# Mutating a nanobody against a DUF86 domain-containing protein

Target, a DUF86 domain-containing protein: MKPDVVFLKHILDEIDFLLMATSGKTATDILEDGILQRACARSIEIIGEATKNVSFPLRKLNPQIQWKQFAAMRDKLIHQYFGVNWLIVWDVIENHLPGLRIEIGTLVTTLETTVSHHPIIKENSTP

Starting nanobody (numbered sequentially, not by an antibody scheme): QVQLQESGGGLVQAGGSLRLSCAASGNTAGIGSIGWYRQAPGKEREFVAAIFLTGRTNYADSVKGRFTISRDNAKNTVYLQMNSLKPEDTAVYYCASGTLEYWGQGTQVTVSS

The predicted pose of the binder on its target:
């Protein structure tokens, strides 16, 4: 089993890639660029898969993160009968990933700081 | 917040090398990835290279094989090693966080023929 932080770092990598790849572009650009489409779809798949692998205890301690929505993101976007809905992909990148980036980034910082000093999350706090 | 500071720019002859540095300070714990961009006079800012939190790298086609990005996490510094420089590489080089929220002030690279 990989530590939760490994999956969280993969999520951060893919979000940063998507933000860089779409910088200065519009929704029309993704509709017209098959290479950008493939890159975006792949990064979204990786985010969804990594989200599924974050442990239940950590997810329960962080209910502000919409874990289920992001874990299901690949299936939701690819499950369209006629392929991928690129306008919804664009909306996710523009309007949802920046917030997720902040939350996952904060969580990684917390986990690495807590492990460095000592693991205090356990028995003294219950949701 | 976070401050990014570039250094290492200068004047160099074509075929030469430079190493740029991007030092991060302030609340750096959540920076993650760092990218390099450049802007030549009269042109749009363009992507050069990025290094991600996991160590994965990405390069613009125009610099592949000539530029290498690396990171020293202990120093919170990202390096851009630029080899086989061409006059077309002349630009102000900026480093930026992966969210593009934080940018350095830029460092001039001038490649003379």
């Amino acid at each position: 089993m990989k530590p939760d932080v490994v999956f969280l770092k993969h999520i951060l990598d893919e979000i940063d890639f998507l933000l860089m790849a779409t910088s200065g572009k519009t929704a029309t650009d993704i509709l017209e660029d098959g290479i950008l489409q493939r890159a975006c779809a792949r990064s979204i798949e990786i985010i969804g898969e990594a989200t599924k692998n974050v442990s239940f205890p950590l997810r329960k301690l962080n209910p502000q993160i919409q874990w289920k929505q992001f874990a299901a993101m690949r299936d939701k976007l690819i499950h369209q009968y006629f392929g991928v809905n690129w306008l919804i992909v664009w909306d996710v990148i523009e309007n949802h990933l920046p917030g997720l980036r902040i939350e996952i980034g904060t969580l990684v910082t917390t986990l690495e700081t807590t492990v460095s000093h000592h693991p205090i999350i356990k028995e003294n706090s219950t949701p | 917040q976070v401050q990014l500071q570039e250094s290492g720019g200068g004047l160099v002859q074509a075929g030469g090398s430079l190493r740029l540095s991007c030092a991060a300070s302030g609340n750096t714990a959540g920076i993650g990835s760092i990218g390099w961009y450049r802007q030549a006079p009269g042109k749009e800012r363009e992507f050069v290279a990025a290094i991600f939190l996991t160590g994965r790298t990405n390069y613009a086609d125009s610099v592949k094989g000539r530029f290498t990005i690396s990171r020293d996490n202990a120093k919170n510094t990202v390096y851009l090693q630029m080899n086989s420089l061409k006059p077309e590489d002349t630009a102000v080089y900026y480093c930026a966080s992966g969210t593009l929220e934080y940018w350095g002030q830029g460092t001039q690279v001038t490649v003379s023929s």

All structures and binding changes here were predicted by a computational model, and none was measured.

## 1. T54→M and G98→D

In the nanobody's CDR2, T54 touched target K9 and hydrogen-bonded to target D13 through both side chain and backbone. G98, in CDR3, grazed target D16, L19 and M20. Computed binding went down, and the variant could not be placed reliably. Losing the hydroxyl or putting an acid near target D16 could have been responsible.

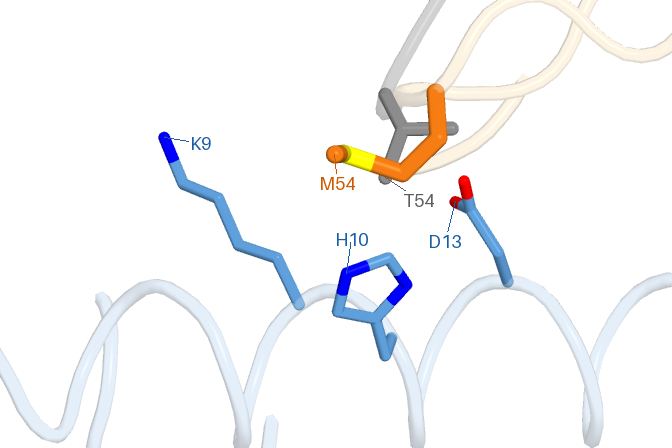
T54→M beside target K9, H10 and D13, with the old side chain gray, the new one orange and target residues blue. Each close-up shows one of several predicted models, with close polar atoms joined by dashes; the description keeps to bonds found in a majority of the models.

## 2. S33→D

S33, in CDR1, lay against target D16 and hydrogen-bonded to it. Aspartate was predicted to be deleterious. No dependable complex emerged, probably because a hydrogen-bond donor had become a negative charge facing another.

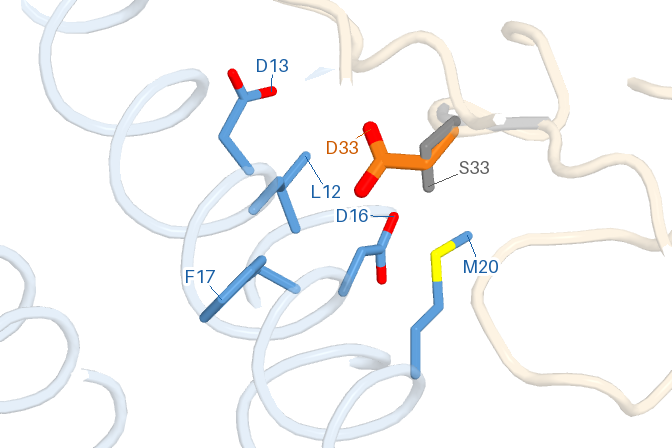
S33→D laid onto the parent's pose, with target D13, D16 and F17.

## 3. L100→Q

L100, in CDR3, only brushed target L19 and S23. Predicted binding improved, and this variant became the parent. Q100 hydrogen-bonded to target S23, suggesting that an amide suited this polar spot. Elsewhere, the nanobody's S33 gained a backbone hydrogen bond to target D16, while its T54 lost contact with target K9.

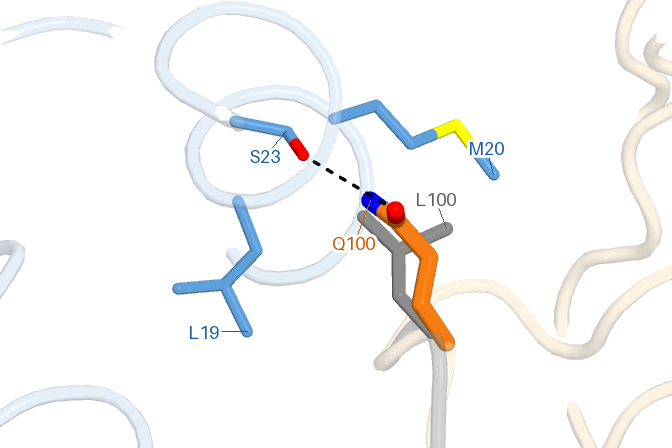
L100→Q with target L19, M20 and S23.

## 4. G98→M

The parent's G98 sat just within reach of target D16, L19 and M20. With methionine, computed binding fell sharply. The model found no convincing arrangement, so the gap may have been too small for a long side chain.

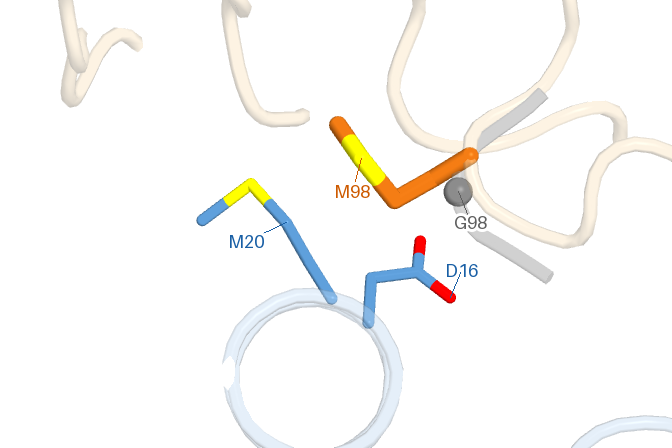
G98→M beside target D16 and M20.

## 5. G98→I

Isoleucine replaced the same glycine, facing target D16, L19 and M20. It was predicted to be strongly deleterious, leaving the binding mode uncertain. Branching close to the backbone probably crowded the target helix.

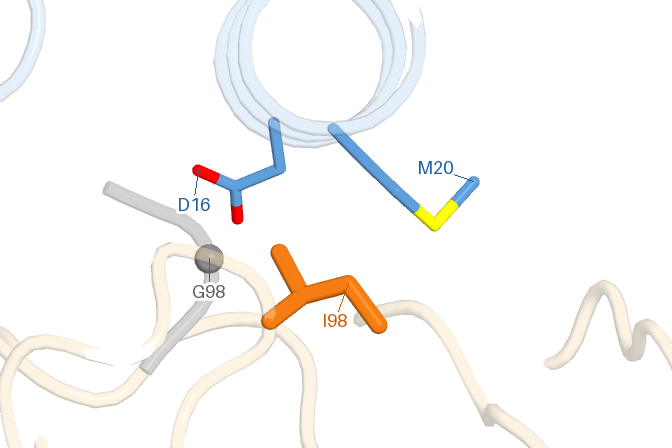
G98→I beside target D16 and M20.

## 6. G32→T and F52→L

G32 in CDR1 skimmed target D16 and R101, while F52 in CDR2 covered target D13, D16, F17 and M20. Predicted binding was essentially unchanged, so the parent stayed.

T32 hydrogen-bonded to target D16 and R101, but L52 reached only target D13 and M20. Among other shifts, the nanobody's G30 and I31 lost their backbone bonds to target R101. Gains and losses may have cancelled.

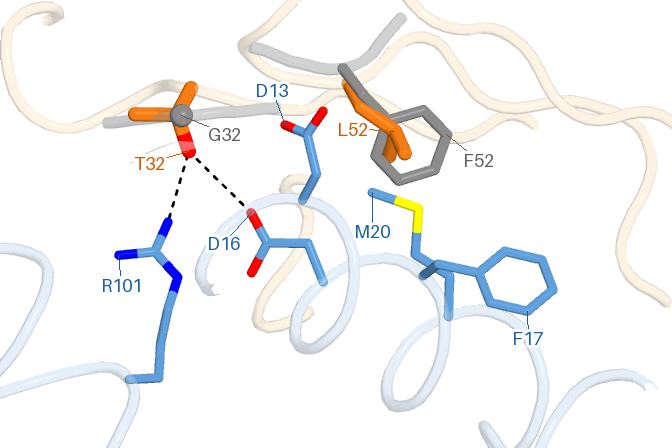
F52→L and G32→T with target D13, D16, F17, M20 and R101.

## 7. I31→V and Q100→V

The backbone of I31, in CDR1, bonded to target R101, and the nanobody's Q100 bonded to target S23. The pair was predicted to be neutral and was not kept. Both bonds disappeared, but V100 rested against target M20 and S23, perhaps compensating through nonpolar contact.

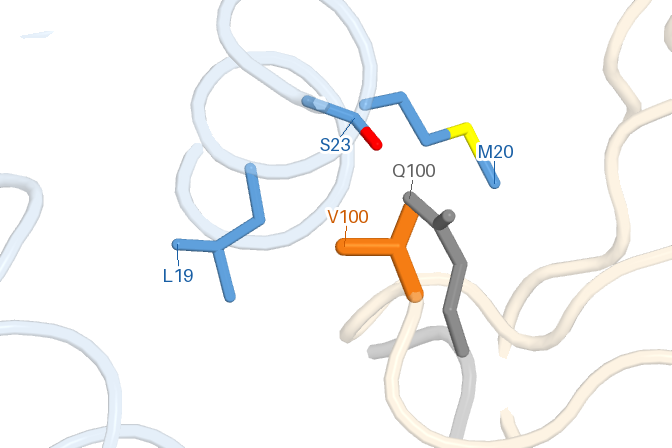
Q100→V with target L19, M20 and S23.

## 8. T54→K and T99→E

The parent's T54 touched target H10 and bonded to target D13, while T99 in CDR3 leaned on target R101. Computed binding dropped steeply, with no reliable complex. Both new charges looked complementary to nearby target residues, so the old contacts did not readily explain this.

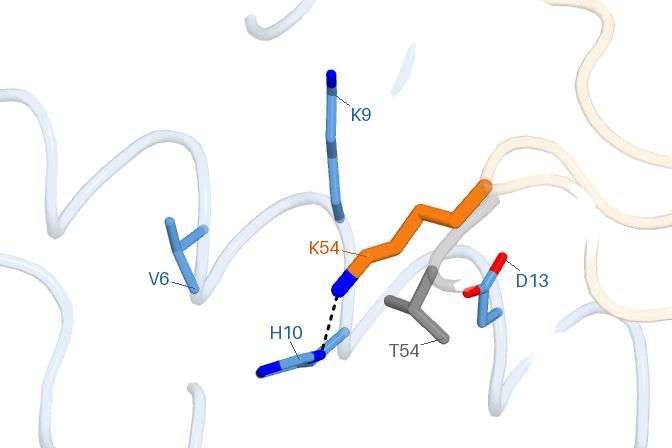
T54→K with target V6, K9, H10 and D13.

## 9. F52→L

This time the ring covering target D13, D16, F17 and M20 was replaced alone. Predicted binding stayed about level, and the parent was retained. L52 kept only the contact with target D13, so the ring apparently mattered less than its footprint suggested.

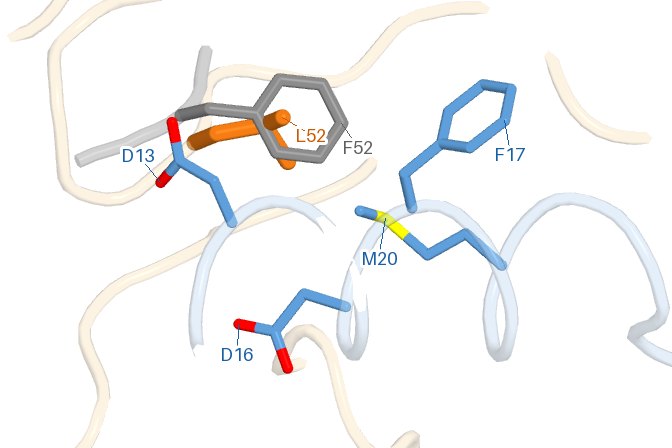
F52→L with target D13, D16, F17 and M20.

## 10. G32→Y and T54→I

The nanobody's G32 hardly reached target D16 and R101, and its T54 touched target H10 and bonded to target D13. Computed binding went up, and both mutations were carried forward.

Y32 lay against target L12, R101 and G105. I54 gave up the hydroxyl bond but kept the backbone one, and contacted target K9, H10 and D13. Extra buried surface plausibly helped, though this variant could not separate the two mutations.

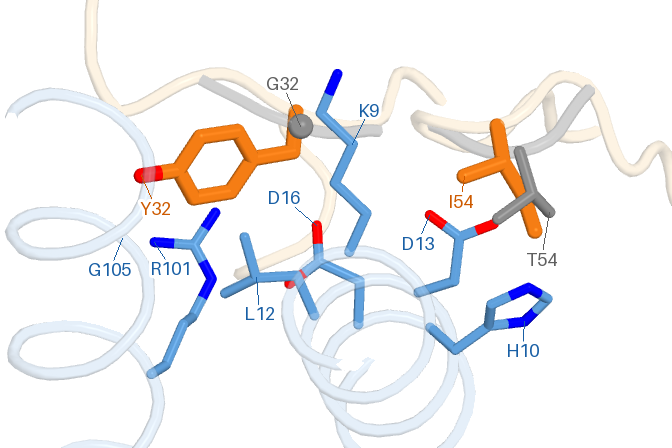
T54→I and G32→Y with target K9, H10, L12, D13, R101 and G105.

## 11. G98→A

In the new parent, G98 made only glancing contact with target D16 and M20. Alanine was predicted to be neutral and was not adopted. Its methyl group settled against both residues, apparently fitting without adding much.

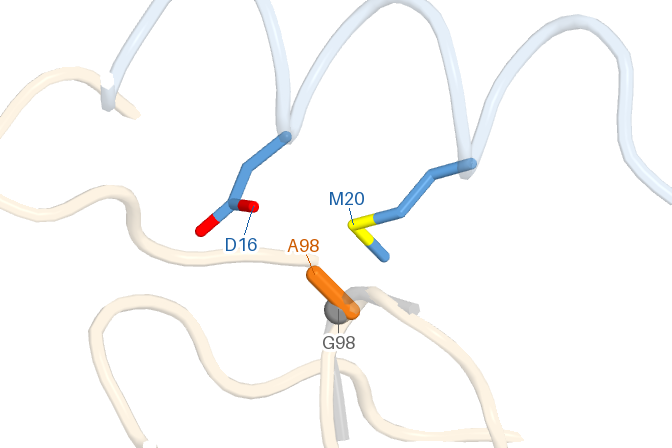
G98→A beside target D16 and M20.

## 12. L53→D and G98→T

L53 in CDR2 rested on target K9 and L12, with its backbone bonded to target D13. The nanobody's G98 bordered target D16 and M20. Predicted binding was greatly reduced, and no trustworthy pose remained. An acid near target D13, lost hydrophobic contact or branching at position 98 could each have contributed.

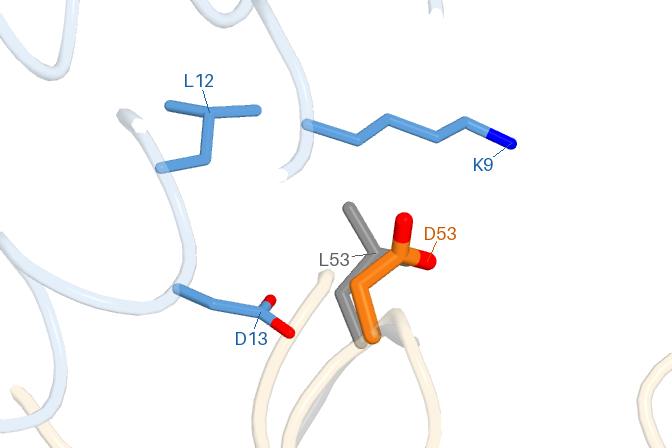
L53→D with target K9, L12 and D13.

## 13. G98→F

Phenylalanine replaced the glycine that grazed target D16 and M20. A large loss of computed binding followed. The model could not settle on a complex, consistent with too little room for a ring.

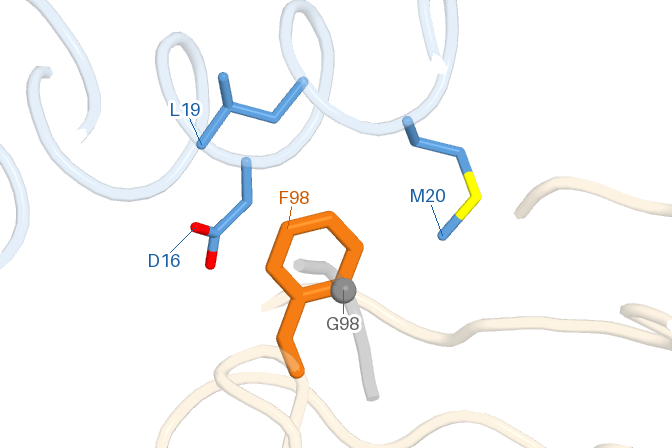
G98→F with target D16, L19 and M20.

## 14. Y32→P and F52→K

The parent's Y32 contacted target L12, R101 and G105, and its F52 spanned target D13, D16, F17 and M20. Replacing both was predicted to be highly deleterious, and gave no credible pose. Proline may have distorted CDR1, or lysine may have fitted poorly beside the target's nonpolar F17 and M20.

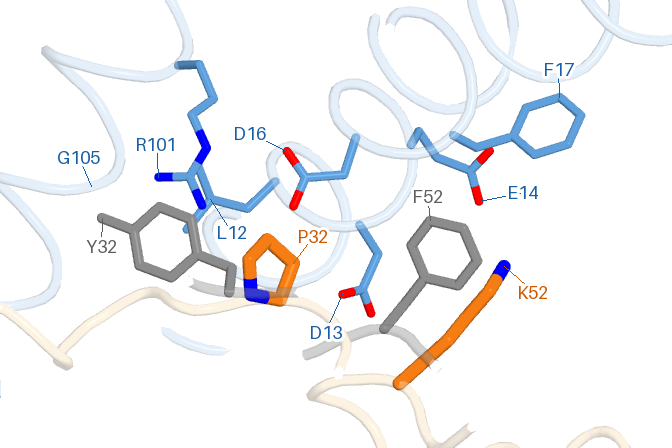
Y32→P and F52→K with target L12, D13, D16, F17, R101 and G105.

## 15. S33→N and G98→L

The nanobody's S33 bonded to target D16, and its G98 lay near target D16 and M20. Predicted binding was reduced.

N33 bonded to target D13 and D16, and L98 touched target M20, but the pose shifted. The nanobody's A50 and F52 came off target M20, and its G30 lost a backbone bond to target R101. The larger side chains seemed to gain contacts at their neighbors' expense.

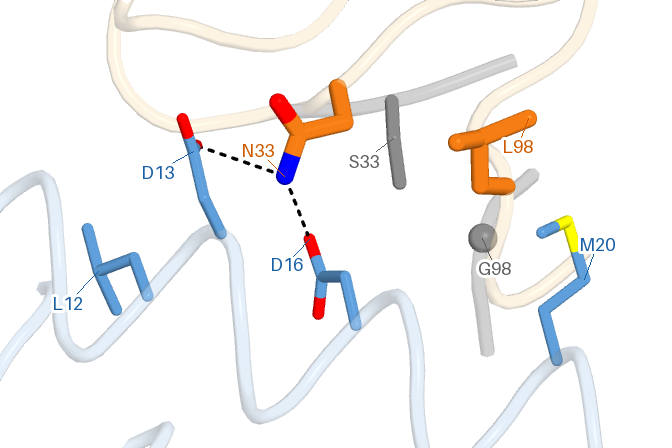
S33→N and G98→L with target L12, D13, D16 and M20.

## 16. Y32→D

Aspartate replaced the tyrosine lying across target L12, R101 and G105. Computed binding went far down, with no well-defined complex. Despite the nearby arginine, a short acid apparently could not substitute for the ring's broad surface.

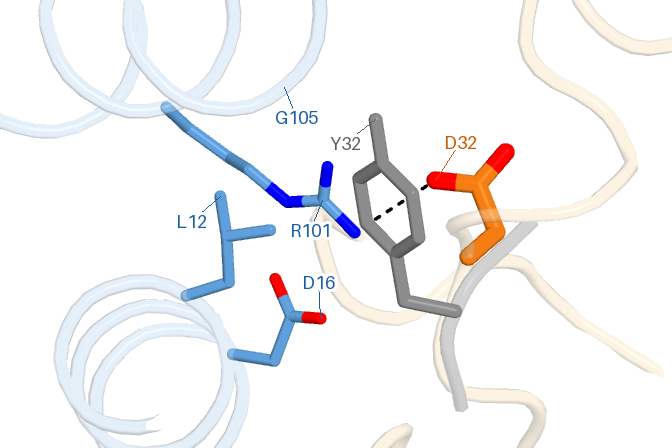
Y32→D with target L12, D16, R101 and G105.

## 17. S33→N and N58→M

The parent's S33 bonded to target D16, while N58 in CDR2 just reached target F17. Together the mutations were predicted to be strongly deleterious. No reliable structure showed why, although both variants containing N33 had now lost ground.

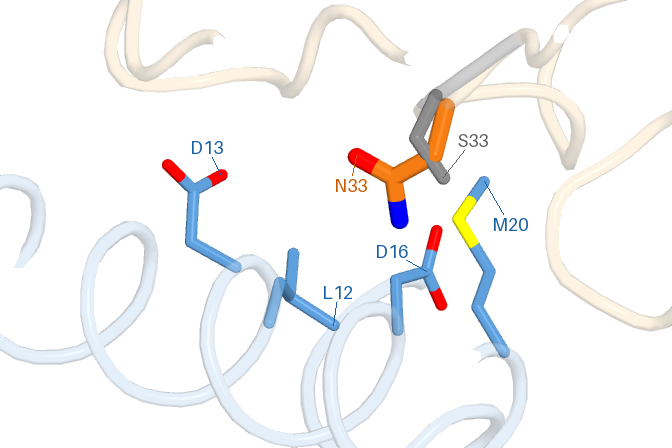
S33→N laid onto the parent's pose, with target L12, D13, D16 and M20.

## 18. I54→T and G98→A

The nanobody's I54 touched target K9, H10 and D13, with a backbone bond to the last, and its G98 skimmed target D16 and M20. Predicted binding improved greatly, making this the parent.

T54 regained its side-chain hydrogen bond to target D13, and A98 nestled against target D16 and M20. Alanine alone had been neutral in variant 11, which pointed to the restored hydroxyl, though its benefit may have depended on A98.

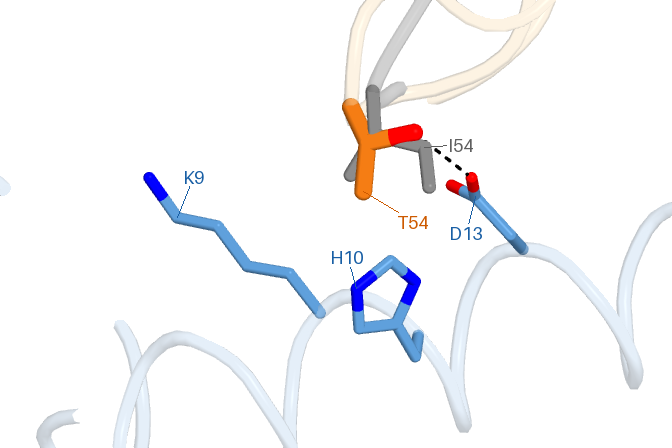
I54→T with target K9, H10 and D13.

## 19. F52→Y and A98→L

The parent's F52 covered target D13, D16, F17 and M20, and its A98 met target D16 and M20. Computed binding fell substantially. L98 kept alanine's partners, but the nanobody's Y52 and A50 no longer reached target M20. The similar loss in variant 15 suggested crowding by leucine, although the added hydroxyl could not be excluded.

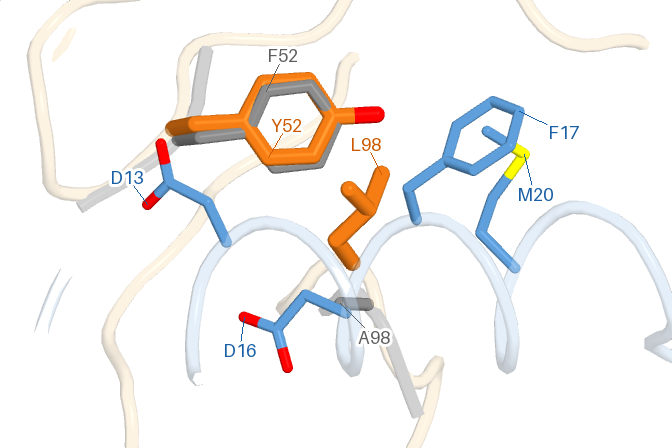
F52→Y and A98→L with target D13, D16, F17 and M20.

## The best design and what the target wants

Variant 18 was best overall, with predicted binding far above the start. It carried G32→Y, G98→A and L100→Q, with position 54 back at threonine.

Final sequence: QVQLQESGGGLVQAGGSLRLSCAASGNTAGIYSIGWYRQAPGKEREFVAAIFLTGRTNYADSVKGRFTISRDNAKNTVYLQMNSLKPEDTAVYYCASATQEYWGQGTQVTVSS

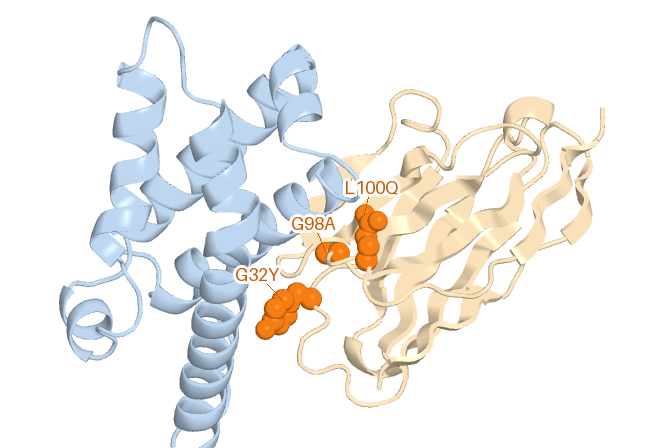
The final complex, with the target pale blue, the nanobody pale orange and side chains differing from the start as orange spheres.

The predictions favored small, neutral hydrogen-bond donors against the target's aspartates: nanobody S33 at target D16, and nanobody T54 plus the CDR2 backbone at target D13. Alongside them, the nanobody's R56 formed a salt bridge with target E14.

Around that polar center, they favored nonpolar cover, with nanobody Y32 over target L12 and R101, L53 on target K9 and L12, and F47, A50 and F52 around target M20. Leucine was tolerated at position 52. At position 100, glutamine reaching target S23 was preferred to leucine.

The predictions argued against anything larger than alanine at nanobody position 98, where sparse contact apparently did not mean spare room. They also disfavored aspartate at 32 or 33, and every variant that added a charge lost computed binding, even with an opposite charge nearby.